Designing a minibinder against the putative tautomerase YolI

The target was the bacterial putative tautomerase YolI, with the sequence: MPLLMIDTIRGQYDETELRRLMDAVQDAVVDAFGVPDTDRYQILTQHEPFELVALDTGLGIQRSARLVIVRVTSKERPQDAKVALYRALARTLHERLGIQGNDLVVSITENGDADWSFGQGEAQFLTGAL

The starting minibinder had the sequence: RRLKIFPSDYGGYVYKYVLPDSTAWYWQIGDRYFQFRRYDDGRKERRELSREEFERIIRELKAQ

Predicted structure:
């Protein structure tokens, strides 16, 4: 189960492009993690330029204002699935939106069955509803 | 090669199968069974399957 936070700089993408971005990110997650396509929880945030800062950790990667940070909260995934996700995101965002690999940052936080409630104040992975 | 099997978040597995013009995923939640198919042209189809149909499909995919 993934929860996706997608962070962009305001003014760099119009609504049509943002919807395409959200769809592309979801397709990459489905491809890499093998989750059902209906397991879709996304928060898109457009930041003022000063509110979103990404340097390069000394790697020589120049960022532009088209920077996209994808934060993934997900139940545990094997290392090869995580590597596949980074590649699928870079490829799909480039193909569908022209986003350069220099402008994509991805970070994954893993959680467990007890860390989800989909409503009703219940932990559905723990109750047997899921 | 065409079949990839993932641990499911819902117990069991998700089965991913690459077809000539599309990719399909098959999974189970409780007693319900599902297919998602995404075509290379962007078309998406979703179906709920019977247990018998799901089991038949998975057997066929594994035999290839």
């Amino acid at each position: 189960m993934p929860l996706l936070m997608i962070d962009t700089i305001r003014g760099q993408y119009d609504e049509t492009e943002l919807r395409r971005l959200m769809d592309a990110v979801q397709d990459a997650v489905v491809d890499a993690f093998g989750v059902p396509d209906t397991d879709r929880y996304q928060i898109l945030t457009q930041h003022e330029p000063f509110e979103l800062v990404a340097l390069d950790t000394g790697l020589g990667i120049q960022r532009s204002a088209r920077l996209v940070i994808v934060r993934v909260t997900s139940k545990e995934r094997p290392q090869d699935a995580k590597v596949a996700l980074y590649r699928a995101l870079a490829r799909t965002l480039h193909e569908r939106l022209g986003i350069q690999g220099n402008d994509l940052v991805v970070s994954i936080t893993e959680n467990g069955d007890a860390d989800w409630s989909f409503g009703q104040g219940e932990a559905q992975f723990l109750t047997g509803a899921l | 090669r065409r079949l990839k099997i993932f641990p499911s978040d819902y117990g069991g597995y998700v089965y991913k199968y690459v077809l000539p013009d599309s990719t399909a995923w098959y999974w189970q939640i409780g007693d319900r069974y599902f297919q998602f198919r995404r075509y290379d042209d962007g078309r998406k189809e979703r179906r709920e399957l019977s247990r018998e149909e799901f089991e038949r499909i998975i057997r066929e995919l594994k035999a290839q």

All structures and effects on binding described here were predicted by computation, and none was measured.

Round 1. Asp9Arg + Trp25Val ranked far lower than the starting design, the first baseline, and gave no reliable binding pose. From a binder loop, Asp9 had formed a salt bridge with target Arg77 and hydrogen bonds with target Met1 and Lys75, while Trp25 had rested on target Val30 and Asp31. Arginine would bring positive charge to an already basic patch, and valine would cover less surface than tryptophan. Either could explain the result.

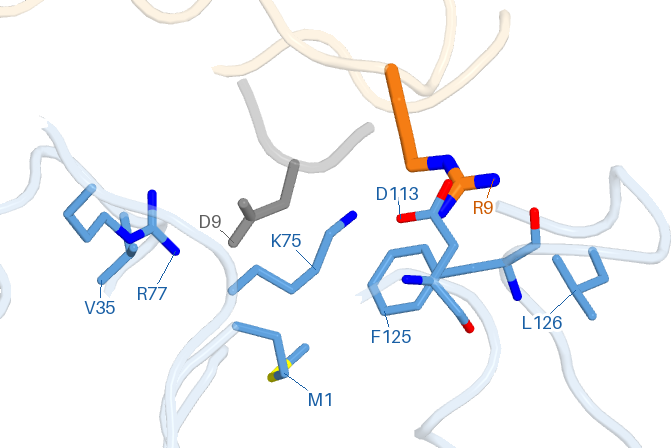
Asp9Arg is overlaid on the baseline's pose near target Met1, Lys75 and Arg77, with the old side chain gray, the new one orange and target residues blue. Here and below, any dashes link polar atoms that lie close in one sampled model; the text follows the consensus of the predictions, so the two can differ.

Round 2. Phe36Met + Lys44Arg came out far behind in the prediction. Met36, on the binder's fourth strand, lay against target Asp37 as phenylalanine had, and Arg44, on the fifth, kept the salt bridge to target Asp27. The only contact lost was the packing of binder Asp9 on target Lys75, which hardly accounted for so large a drop.

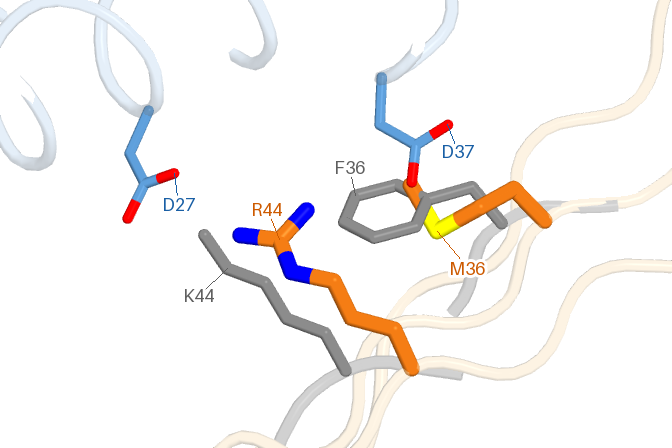
Phe36Met and Lys44Arg are shown with target Asp27 and Asp37.

Round 3. With Arg38Asn + Lys44Pro, the design ranked far worse and could not be placed on the target with confidence. Both original residues had paired with target Asp27, and binder Arg38 also with target Asp31. The swaps removed the positive charges facing this acidic helix, and proline, which lacks a backbone amide hydrogen, may also have disturbed the binder's sheet.

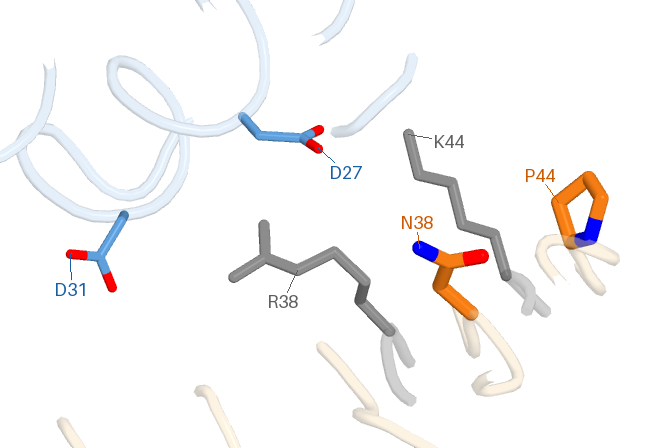
Arg38Asn and Lys44Pro are shown with target Asp27 and Asp31.

Round 4. Tyr10Ile + Lys16Arg also ranked far lower, with an uncertain pose. The binder's loop residue Tyr10 had nestled among target Pro36, Phe125 and Leu130 and hydrogen-bonded to target Asp39. Isoleucine offers neither the ring nor the hydroxyl, a plausible cause. However, binder Lys16 had bonded to the backbone of target Asp31, and the bulkier arginine may have contributed.

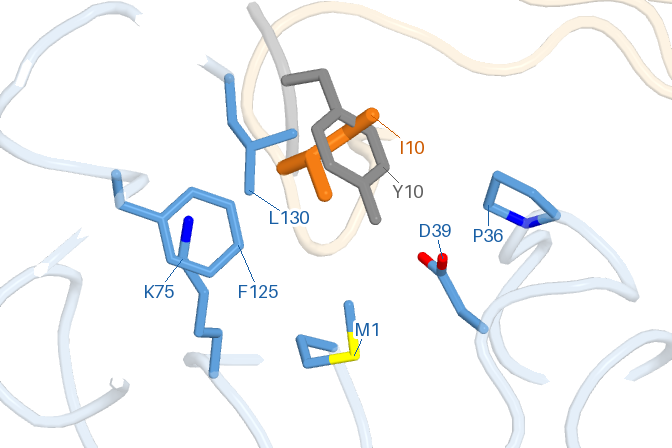
Tyr10Ile is overlaid on the baseline's pose among target Pro36, Asp39, Phe125 and Leu130.

Round 5. Trp25Phe + Gln28Asn came out ahead in the prediction and became the baseline. On the binder's third strand, Phe25 stayed against target Val30 but no longer touched target Asp31, and position 28 made no lasting target contact before or after. Binder Arg38 also gave up its salt bridge to target Asp27. The smaller ring may have fitted the helix better, but the contacts did not explain the gain or assign it to either swap.

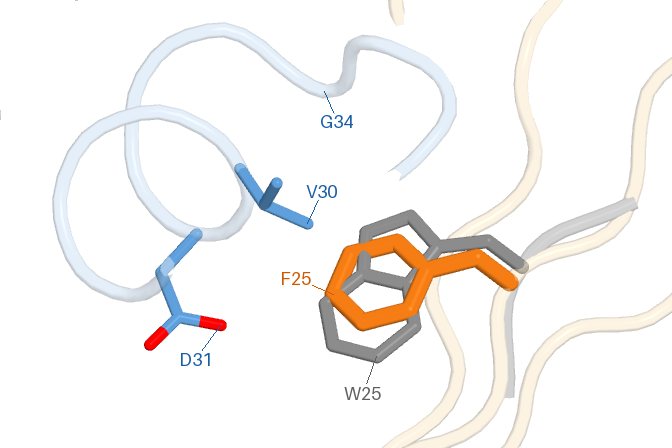
Trp25Phe is shown with target Val30, Asp31 and Gly34.

Round 6. Phe36Tyr ranked higher and was carried forward. The binder's ring still lay against target Asp37, and binder Phe25 now reached target Asp31. No new hydrogen bond appeared at position 36, so the hydroxyl may simply have suited the polar surroundings or subtly adjusted the packing.

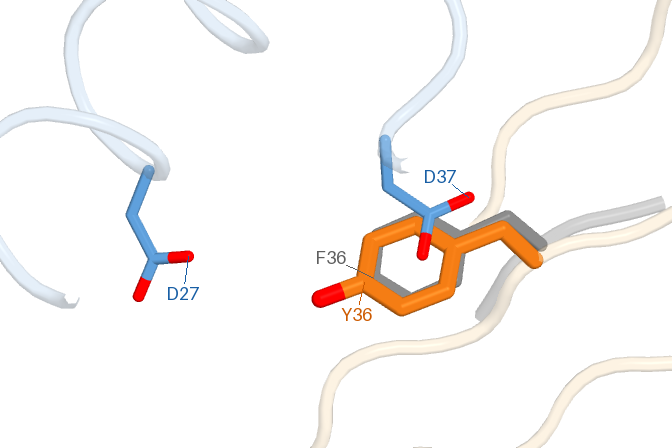
Phe36Tyr is shown with target Asp27 and Asp37.

Round 7. Phe6His + Asp9Glu + Lys16Arg fell far behind the baseline in the prediction, and no dependable pose emerged. Phe6, on the binder's first strand, had covered target Ala32, Phe33 and Gly34, a largely nonpolar patch probably less suited to histidine. The other swaps preserved charge but altered the reach of binder residues that had bonded to the target's backbone. Their separate effects were unknown.

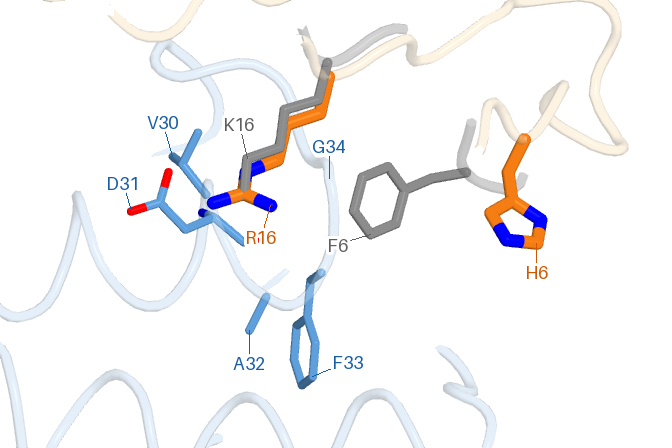
Phe6His and Lys16Arg are overlaid on the baseline's pose beside target Val30 to Gly34.

Round 8. Arg38Ile alone ranked far worse. Binder Arg38 had lain along target Asp27 and formed a salt bridge with target Asp31, whereas isoleucine only grazed target Val30. New packing by binder Phe25 and Tyr36 did not compensate. A long, positive side chain therefore seemed valuable here, even with the like charge of target Arg96 nearby.

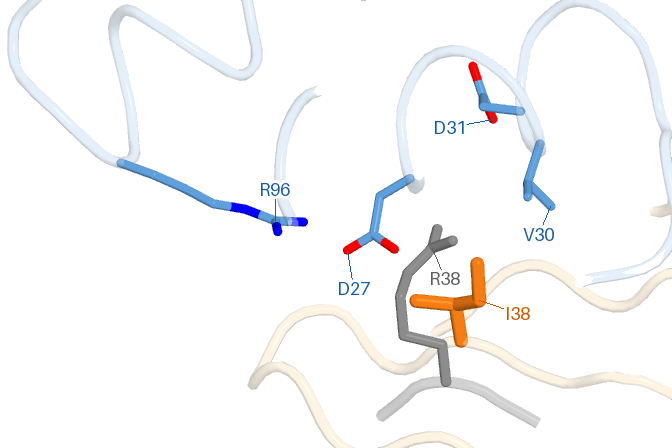
Arg38Ile is shown with target Asp27, Val30, Asp31 and Arg96.

Round 9. Phe6Tyr + Phe25Asp + Tyr36Trp ranked far lower. Binder Tyr6 gained a hydrogen bond to the backbone of target Asp31, and binder Trp36 gained one to target Asp37. However, Asp25 replaced the binder's ring on target Val30 and Asp31 with a negative charge near target Asp37, and binder Lys16 and Arg38 both lost their hold on target Asp31. Repulsion and these losses probably outweighed the new bonds.

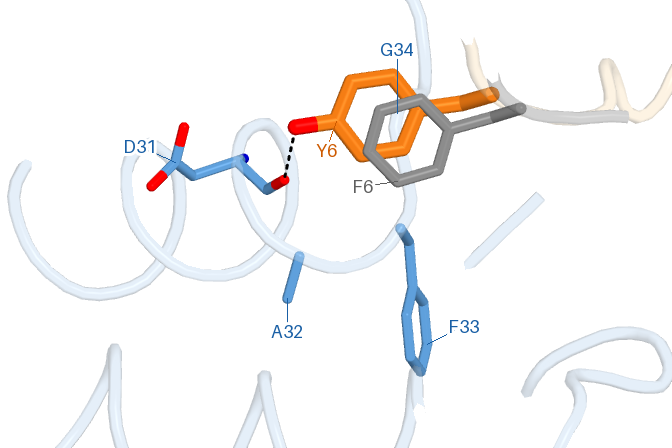
Phe6Tyr is shown with target Asp31, Ala32, Phe33 and Gly34.

Round 10. Tyr13Lys + Phe25Tyr + Trp27Gln came out behind in the prediction. Binder position 13 had no persistent target contact in either form. Binder Tyr25 touched target Val30 and Gly34 rather than Val30 and Asp31, and binder Gln27 kept tryptophan's contact with target Pro36 while bonding to the backbone of target Gly34. Binder Arg38 lost its contacts with target Asp27 and Asp31, which may have cost more than the added bond returned.

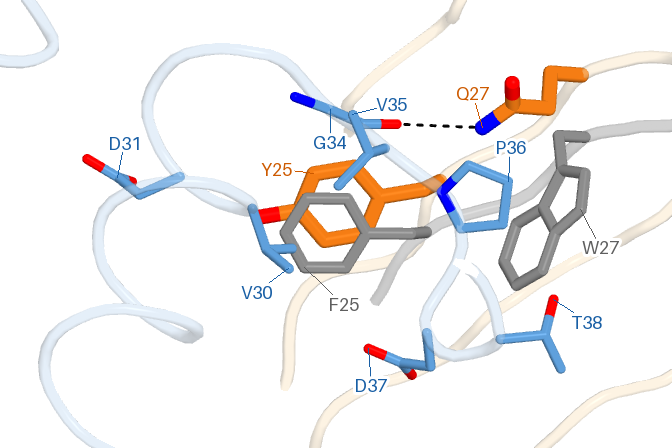
Phe25Tyr and Trp27Gln are shown with target Val30, Asp31, Gly34 and Pro36.

Round 11. Phe6Tyr + Val14Tyr + Phe25Tyr ranked far worse despite new contacts. Tyr14, on the binder's second strand, spread from target Gly34 onto Val35 and Pro36, bonding to the Val35 backbone, and binder Tyr25 bonded to target Asp31. Binder Tyr6, though, left the target's Ala32 to Gly34 patch and merely brushed Asp31, and binder Lys16 lost its backbone bond. The extra bulk may have crowded these neighbors out of place.

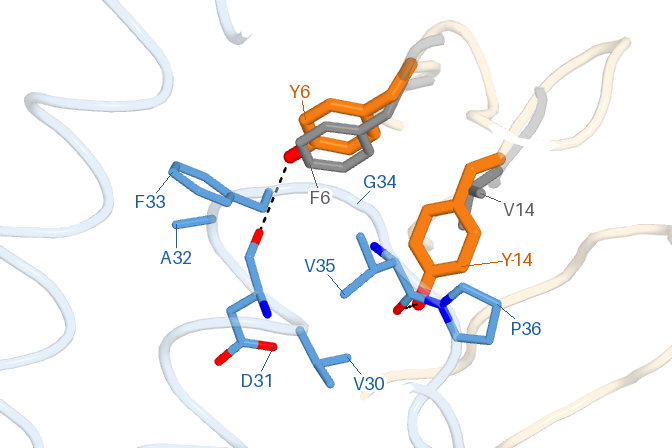
Val14Tyr and Phe6Tyr are shown beside target Val30 to Pro36.

Round 12. Val14Ala + Trp27Tyr + Arg46Tyr ranked better and became the baseline. Binder Ala14 only skimmed target Gly34, where valine had packed, and binder Tyr27 kept a ring against target Pro36. On the binder's fifth strand, Tyr46 exchanged arginine's salt bridge with target Asp37 for a hydrogen bond and extended its packing to target Thr38. Smaller residues at 14 and 27 may have let the sheet settle against this target loop, although this round could not separate the swaps.

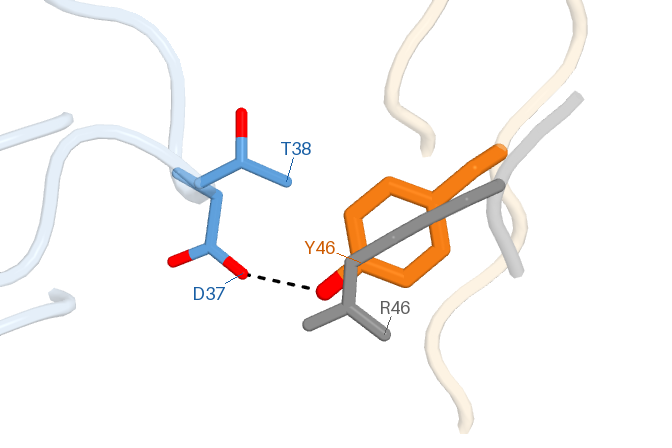
Arg46Tyr is shown with target Asp37 and Thr38.

Round 13. Asp9Glu + Tyr36His + Lys44Phe came out far behind in the prediction, without a trustworthy pose. Glutamate lengthened the binder residue that had linked target Met1, Lys75 and Arg77. Histidine shrank the ring that by now lay on target Val30 as well as Asp37, and phenylalanine could not form lysine's salt bridge to target Asp27. Any of these might have been responsible.

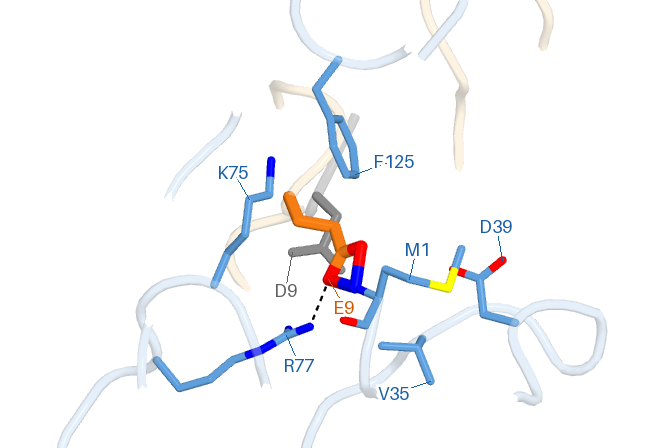
Asp9Glu is shown with target Met1, Asp39, Lys75 and Arg77.

Round 14. The single swap Lys44Glu ranked far lower and left the pose unresolved. Binder Lys44 had paired with target Asp27 while sitting near target Arg40. Reversing its charge probably turned attraction to the aspartate into repulsion, which the nearby arginine apparently did not offset.

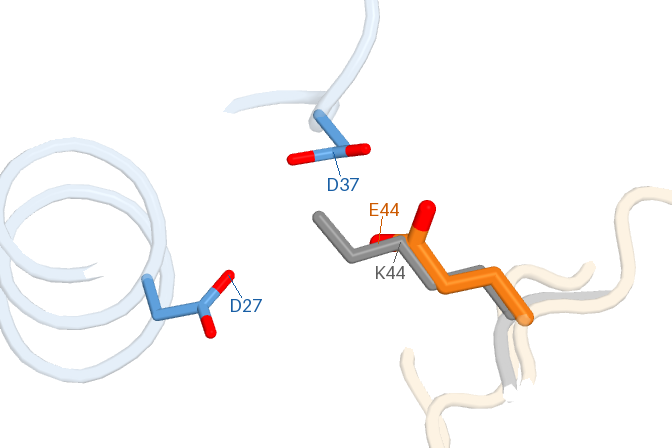
Lys44Glu is overlaid on the baseline's pose near target Asp27 and Asp37.

Round 15. Tyr36Leu ranked worse. Leucine still touched target Asp37 but lost tyrosine's contact with target Val30. Binder Arg38 stopped packing on target Asp27, and a new salt bridge from binder Lys44 to target Asp37 did not make up the difference. Tyrosine's length and flat ring seemed better able to span the target's helix and adjoining loop.

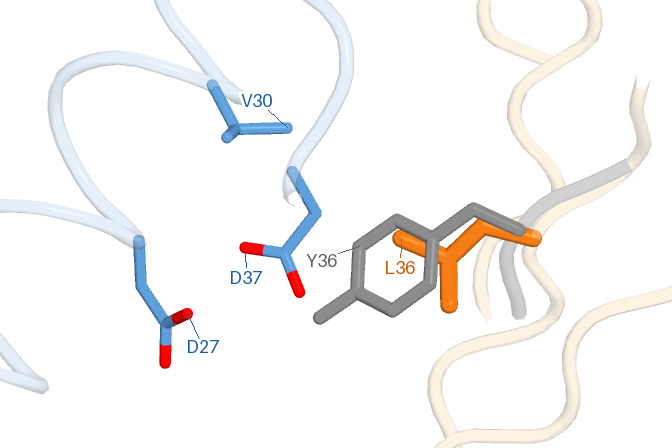
Tyr36Leu is shown with target Asp27, Val30 and Asp37.

Round 16. For Lys16Asn + Phe25Ile + Lys44Met, the prediction put the design far behind and found no convincing pose. All three binder positions had faced the same target helix, with Lys16 bonded to the Asp31 backbone, Phe25 on Val30 and Asp31, and Lys44 paired with Asp27. Removing both positive charges and the ring probably weakened the fit to this acidic surface.

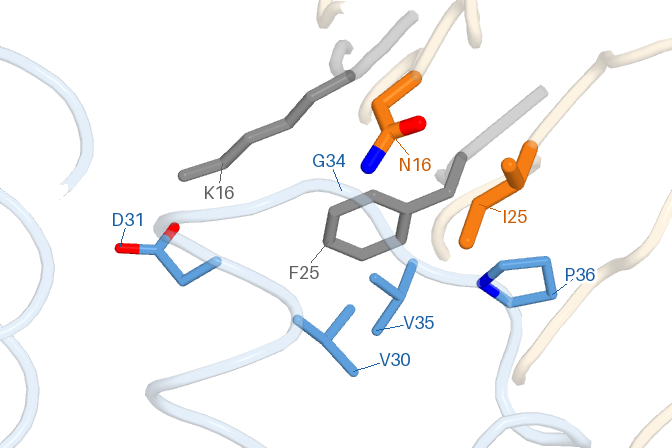
Phe25Ile and Lys16Asn are shown with target Val30, Asp31 and Gly34.

Round 17. Ala14Val + Tyr27Trp, which undid part of round 12 while keeping binder Tyr46, ranked far lower. Valine again packed on target Gly34 and tryptophan on target Pro36, but binder Phe25 lost contact with target Asp31. These small changes did not fully explain the drop. The comparison nevertheless suggested that Tyr46 was insufficient alone, and that the smaller residue at 14, at 27 or at both mattered.

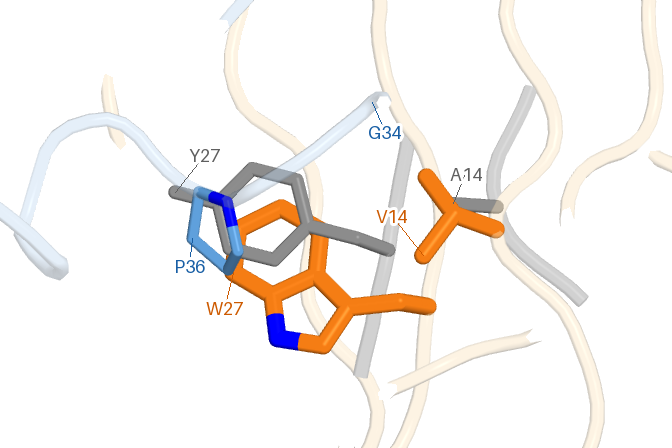
Ala14Val and Tyr27Trp are shown with target Gly34 and Pro36.

The best design was that of round 12, carrying Val14Ala + Trp25Phe + Trp27Tyr + Gln28Asn + Phe36Tyr + Arg46Tyr. It ranked far higher than the start, and its interface was predicted with confidence.

Its sequence was: RRLKIFPSDYGGYAYKYVLPDSTAFYYNIGDRYFQYRRYDDGRKEYRELSREEFERIIRELKAQ

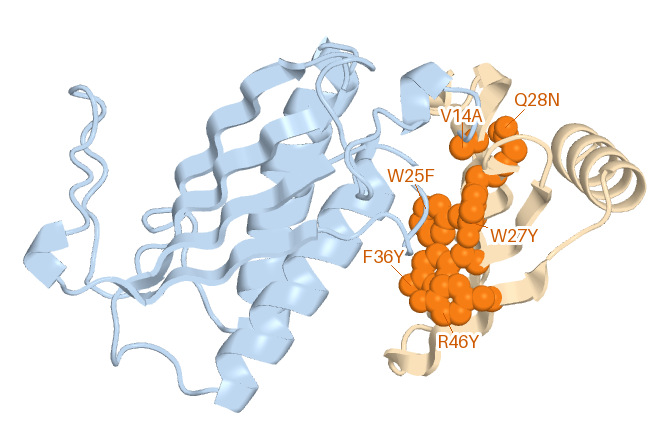
The final complex is shown with the target pale blue, the binder pale orange and side chains that differ from the start as orange spheres.

Overall, the predictions favored a binder sheet that laid aromatic rings along the target's helix and loop from Val30 to Thr38. These were binder Phe6 on target Ala32 to Gly34, Phe25 on target Val30 and Asp31, Tyr27 on target Pro36, Tyr36 on target Val30 and Asp37, and Tyr46 on target Asp37 and Thr38. They also favored binder Arg38 and Lys44 opposite target Asp31 and Asp27, with binder Lys16 bonded to the target's backbone. In the binder's loop, Asp9 faced target Lys75 and Arg77, and Tyr10 combined nonpolar packing with a hydrogen bond to target Asp39. The support for positions 6, 9, 10, 16, 25, 27 and 46 came only from combined swaps.

The predictions disfavored a hydrophobic replacement for binder Arg38, an acid at 44, leucine at 36, and the bulkier pairing of Val14 with Trp27 alongside Tyr46. Added hydrogen bonds did not rescue designs in which binder Lys16 or Arg38 lost contact with target Asp31.